Student: A lone tyrosine stands out as the only aromatic residue at this site on a ChsH2 C-terminal OB-fold domain-containing protein.

The target is: MIEKPDYPQPFEDEDNAAFLAGWREGKLLLQRSREGGPAFFYPRPICPYTGSTDLIWTEASGRGEIVSFSLITRPNHPSFNEEVPIILAEIALEEGASLLGRVITADPAAVKSKAKVETLPLPEAARYPLPTFRIA

The starting nanobody is: QLQLVESGGGLVQPGGSLRLSCEASGFTFSSYNFYWYRQAPGKQRELVAFISRLGYTDYADSVKGRFTISRDNAKNTVYLQMNSLRPEDTAIYYCAKDFHRRGSEEPYWGKGTPVTVSS

Predicted structure:
Amino acid sequence: MIEKPDYPQPFEDEDNAAFLAGWREGKLLLQRSREGGPAFFYPRPICPYTGSTDLIWTEASGRGEIVSFSLITRPNHPSFNEEVPIILAEIALEEGASLLGRVITADPAAVKSKAKVETLPLPEAARYPLPTFRIA
Amino acid sequence: QLQLVESGGGLVQPGGSLRLSCEASGFTFSSYNFYWYRQAPGKQRELVAFISRLGYTDYADSVKGRFTISRDNAKNTVYLQMNSLRPEDTAIYYCAKDFHRRGSEEPYWGKGTPVTVSS
Repeated sequence: MIEKPDYPQPFEDEDNAAFLAGWREGKLLLQRSREGGPAFFYPRPICPYTGSTDLIWTEASGRGEIVSFSLITRPNHPSFNEEVPIILAEIALEEGASLLGRVITADPAAVKSKAKVETLPLPEAARYPLPTFRIA
Repeated sequence: QLQLVESGGGLVQPGGSLRLSCEASGFTFSSYNFYWYRQAPGKQRELVAFISRLGYTDYADSVKGRFTISRDNAKNTVYLQMNSLRPEDTAIYYCAKDFHRRGSEEPYWGKGTPVTVSS
């Protein structure tokens, strides 16, 4: 049994339900038009590239690099108090989409712009309610 | 000030080749994904090719194997190498910069460069 902090949970809606369910299975899901085109992130009902509303969910590789990051030493929720500093990074994925993600590392010096990252595998991923990364 | 200036279009016979260029001026070319779109008269704009900031590429099925998108971060330039051109490739080709992660910026593209494939 993996013990996990009482993290704040993301609000689930019809736009993000598949994304959240996928992460519970250790998958990073992105959207794209069924007719083709690049994958995108930030769950939404219309493809920004094609204008299509016929969207599908596809599994991303989970690999990317850090664009920028912040160290959060005064988090707004007590579940993080024993884990500060929290590393929150903008991650550019191989597929072209970007997202904010937490980075978990024992070596803070490895956290820098252009550092390669990958999503945590199960069972470690199950601790976190949203896609979470490690230095690759 | 972000600018995208397309060039390299022209008239070419079927089976010919063209190389389109898109010179970008702006603060952080390497931070963005880029696309080529095309629009033929009376038709909707069509995505042709995509290149991510990490070099991942994707193509419309109609151009796979014939077109190659590339980028040169040192020259702030995106290219579209178009080989084995067909009359149905006739269109105005637009270079576009991706929007930010949250979609708070609109895509930006220029006036395009015309390509005519005709015998």

Tutor: Every structure and binding effect here is computed, not measured. Nanobody numbering is sequential, without an antibody scheme. Each candidate is made from the parent, the best design so far.

Student: Does Y35F+S52Y+Y56R+R102G weaken or strengthen the binder's grip?

Tutor: It weakens the predicted grip. The edits span all three binding loops, CDR1 to CDR3. Neither parent nor candidate docks reliably, so contacts cannot say why.

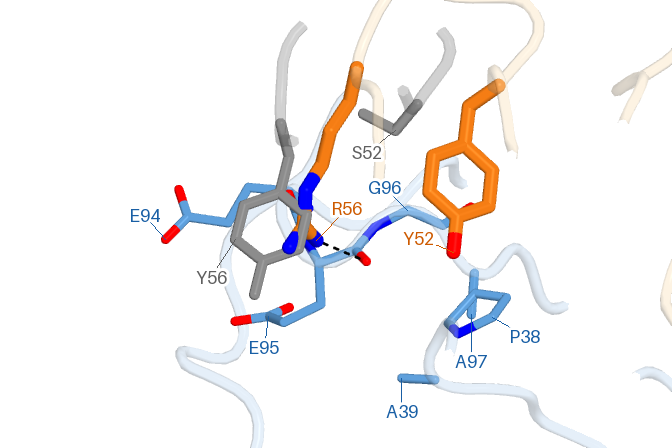
S52Y+Y56R near target P38 and E94 to A97, with old side chains gray, new ones orange and target residues blue. These views use one predicted model apiece and draw its polar contacts as dashes; only those that persist from model to model count as bonds in the text.

Student: Which binds more tightly, F50W+D58L or the parent?

Tutor: The parent, by prediction. CDR2 gains a larger ring and loses a charge, but its placement remains uncertain.

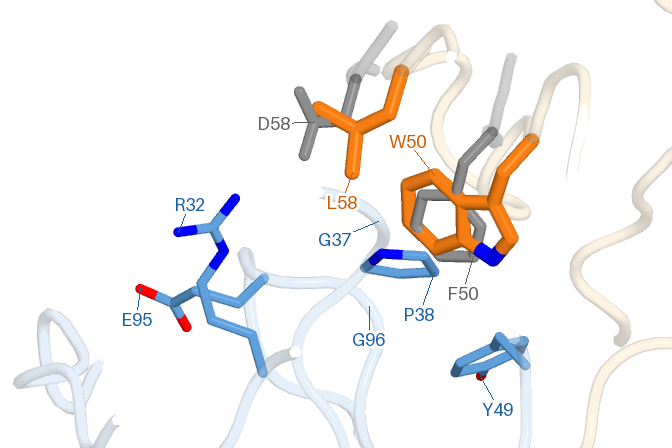
F50W+D58L with target R32, P38 and Y49.

Student: Does Y35D+R53P+Y56L+D98A give the target a stronger partner?

Tutor: No, a weaker one is expected. Charges change in every binding loop and proline enters CDR2, with no dependable contacts to interpret.

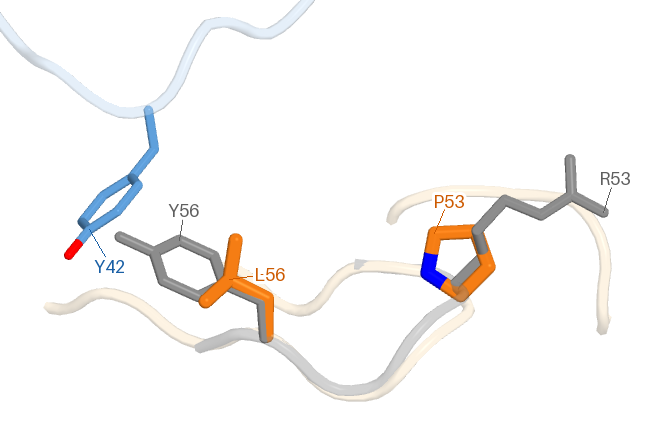
Y56L+R53P near target Y42, with the old binder laid onto the new pose.

Student: Does Y35V+R53F+D58N+F99N do anything to binding?

Tutor: Yes, it weakens predicted binding. CDR2 loses two charges and the other loops each lose a ring. Docking is again unresolved.

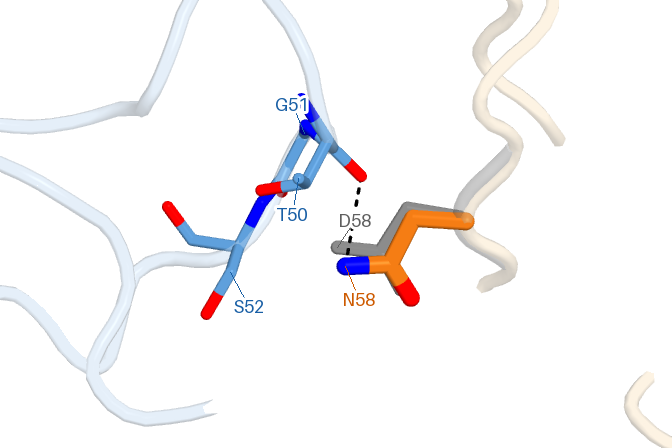
D58N near target T50, G51 and S52, with the old binder laid onto the new pose.

Student: Does S52W+L54I loosen or tighten the grip?

Tutor: It loosens the modelled grip. CDR2 becomes bulkier, but no trustworthy structure shows whether that matters. The starting design remains the parent.

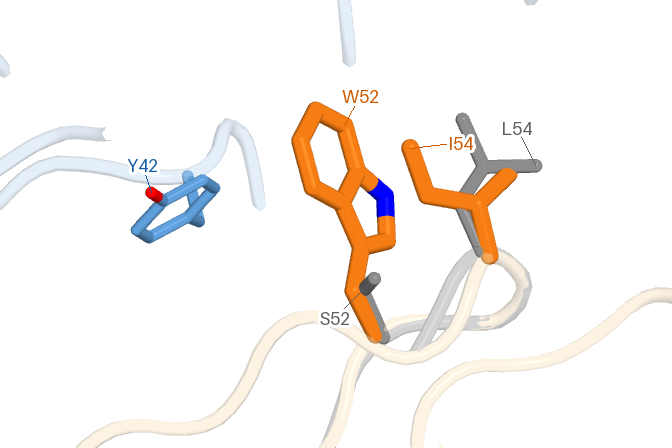
L54I+S52W near target Y42, with the old binder laid onto the new pose.

Student: Compare S31D+D58E with the parent: which binds more tightly?

Tutor: The candidate is predicted to, and becomes the parent. A credible pose now emerges. In CDR2, E58 forms a salt bridge with target R32 and rests against target G37 and P38. Glutamate's extra length may suit that loop. D31 in CDR1 makes no stable contact, though neither edit is tested alone.

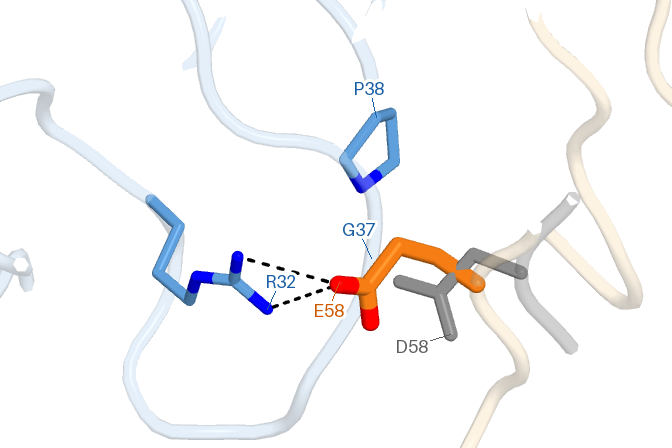
D58E with target R32, G37 and P38.

Student: Does E58H make a stronger partner?

Tutor: No, a roughly equivalent one in the predictions, so E58 stays. Histidine loses the salt bridge but still lies against target G37 and P38, adding a hydrogen bond to G37's backbone. The bridge therefore seems replaceable.

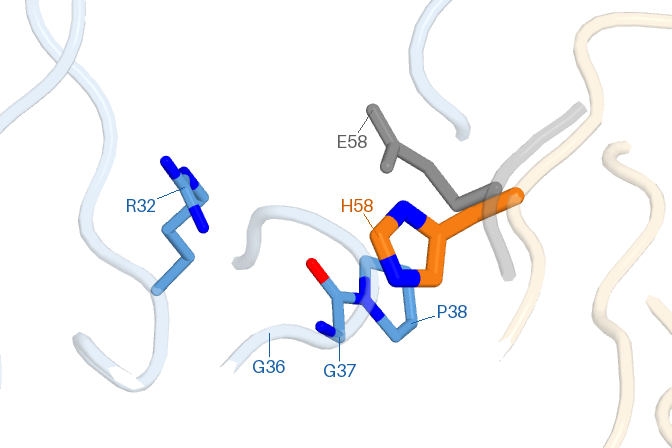
E58H with target R32, G37 and P38.

Student: Does F50V affect binding at all?

Tutor: Yes, it greatly weakens computed binding. The parent's F50, in CDR2, lies against target P38, Y49 and G96. Valine is probably too small to span them, and the pose becomes uncertain.

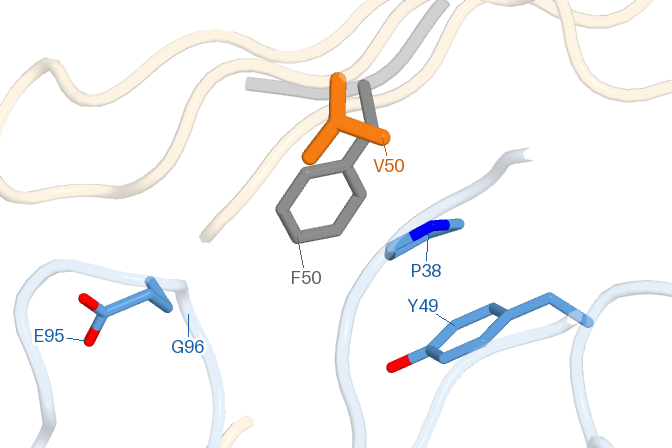
F50V with target P38, Y49, E95 and G96.

Student: Does R53I weaken or strengthen the grip?

Tutor: It is predicted to weaken it. R53 in CDR2 forms a salt bridge with target E65. Isoleucine cannot pair with that acid, which may explain why reliable docking disappears.

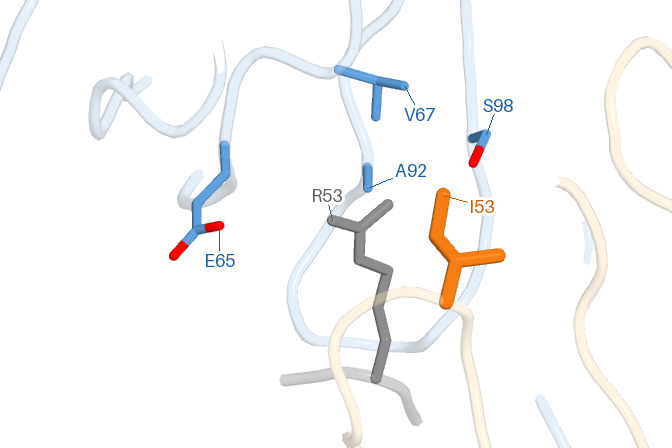
R53I with target E65, V67 and A92.

Student: Which holds more tightly, R53L+E58D or the parent?

Tutor: The parent, as modelled. Binder L53 touches target A92 but gives up the bridge to E65. The shorter D58 still pairs with target R32 and touches G37, but misses P38. Either loss could matter, despite a new bridge from binder D31 to target K114.

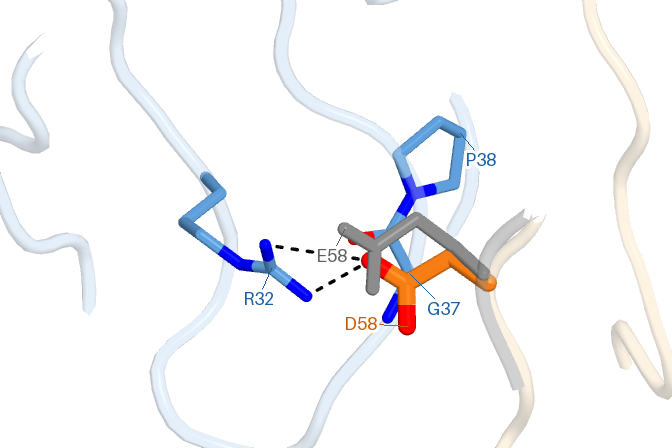
E58D with target R32, G37 and P38.

Student: Does E58R+S104T give the target a stronger partner?

Tutor: No, a far weaker predicted one, with no settled pose. Arginine would put a positive charge where E58 pairs with target R32, so repulsion is plausible. S104 in CDR3 has no lasting contact, but its edit cannot be cleared.

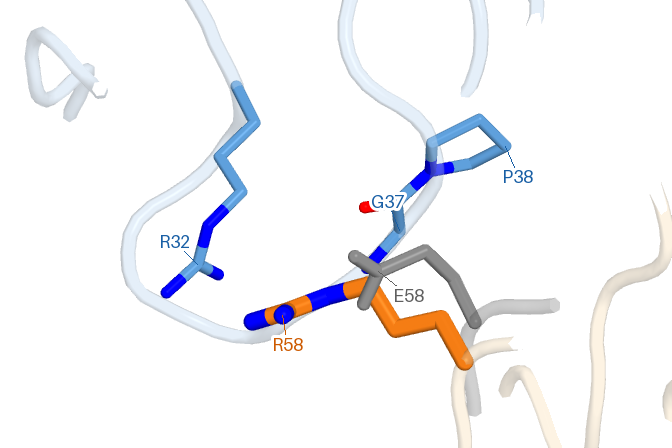
E58R with target R32, G37 and P38.

Student: Does F34M+T57I+F99K+R102I change binding?

Tutor: Yes, it strengthens predicted binding, and all four edits carry forward. In CDR3, R102 has no stable contact, whereas I102 nestles against target V67, E90 and S98. A branched hydrophobic side chain plausibly suits this strand surface. F99K gives up contact with target P48, while binder positions 34 and 57 make no consistent contact before or after. Elsewhere, binder D31 bridges to target K114. No single edit can take the credit.

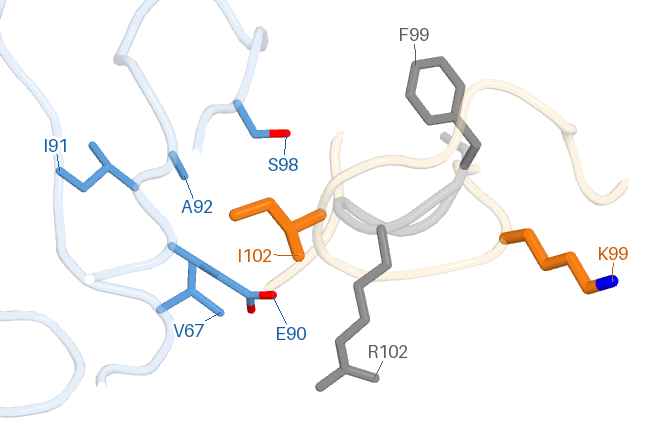
R102I+F99K with target V67, E90 and S98, the old binder laid onto the new pose.

Student: Does R53K loosen or tighten the grip?

Tutor: It loosens the computed grip. R53 pairs with target E65 and leans on A92, despite the target's positive K114 nearby. Lysine only grazes target E65, V67 and A92. Charge alone seems insufficient, and arginine's reach and broad tip probably matter.

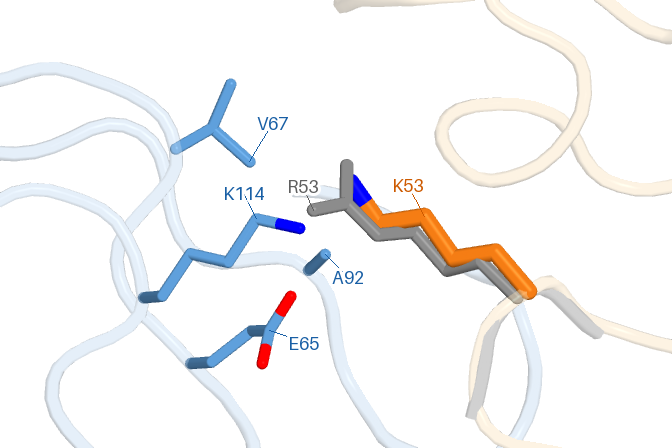
R53K with target E65, V67, A92 and K114.

Student: Between L54E+Y56H and the parent, which binds more tightly?

Tutor: The parent, by a wide predicted margin. In CDR2, L54 covers target E65 and E94, and Y56 covers target E94 and E95. The candidate has no reliable placement. Glutamate among those acids probably repels, and histidine offers less surface, but their effects are not separated.

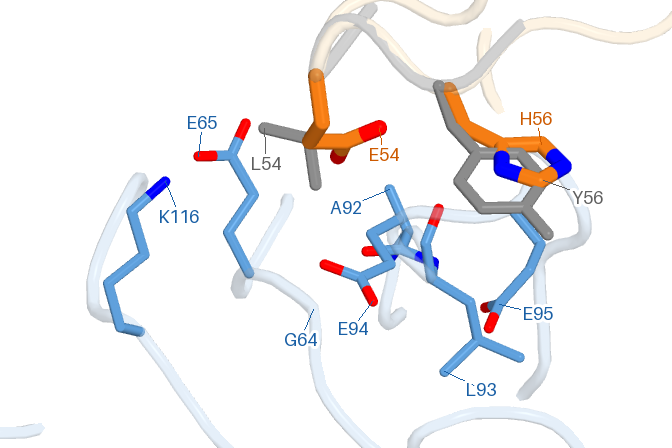
L54E+Y56H with target E65, E94 and E95, the candidate laid onto the parent's pose.

Student: Does E105G make a stronger partner?

Tutor: Yes, a stronger one is predicted, and the edit is kept. E105 in CDR3 only brushes target Y49, and glycine only brushes target P48 and Y49. The gains lie nearby: binder R101 and the I102 backbone hydrogen-bond to target S98, and I102 reaches target A92. Glycine's flexibility may let the loop settle.

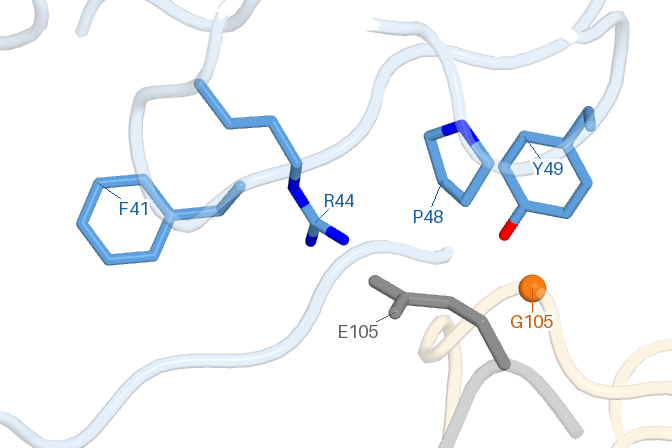
E105G with target F41, R44, P48 and Y49.

Student: Which design is best overall?

Tutor: The one carrying S31D+F34M+T57I+D58E+F99K+R102I+E105G. It is predicted to bind far better than the start, with moderate confidence in its interface.

Its sequence is: QLQLVESGGGLVQPGGSLRLSCEASGFTFSDYNMYWYRQAPGKQRELVAFISRLGYIEYADSVKGRFTISRDNAKNTVYLQMNSLRPEDTAIYYCAKDKHRIGSGEPYWGKGTPVTVSS

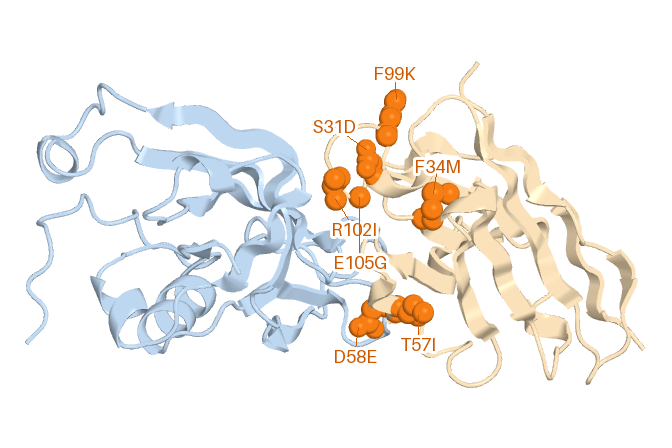
The final complex, with the target pale blue, the binder pale orange and side chains that differ from the start as orange spheres.

Student: What does this target want from a binder?

Tutor: In CDR2, the predictions favor a phenylalanine ring at 50 against target P38, arginine at 53 for target E65, and bulky uncharged residues at 54 and 56 over the target's glutamates. Binder position 58 takes glutamate or histidine against target G37 and P38.

In CDR3, they favor glycine at 105 and, less certainly, a hydrophobic residue at 102, with the loop hydrogen-bonding to target S98. In CDR1, D31 pairs with target K114 and Y35 hydrogen-bonds to the target's lone tyrosine at the site, Y49, though neither position is tested alone.

They argue against shrinking binder F50 or replacing R53, even with lysine, and probably against putting an acid at 54 or arginine at 58, where each would face a like charge.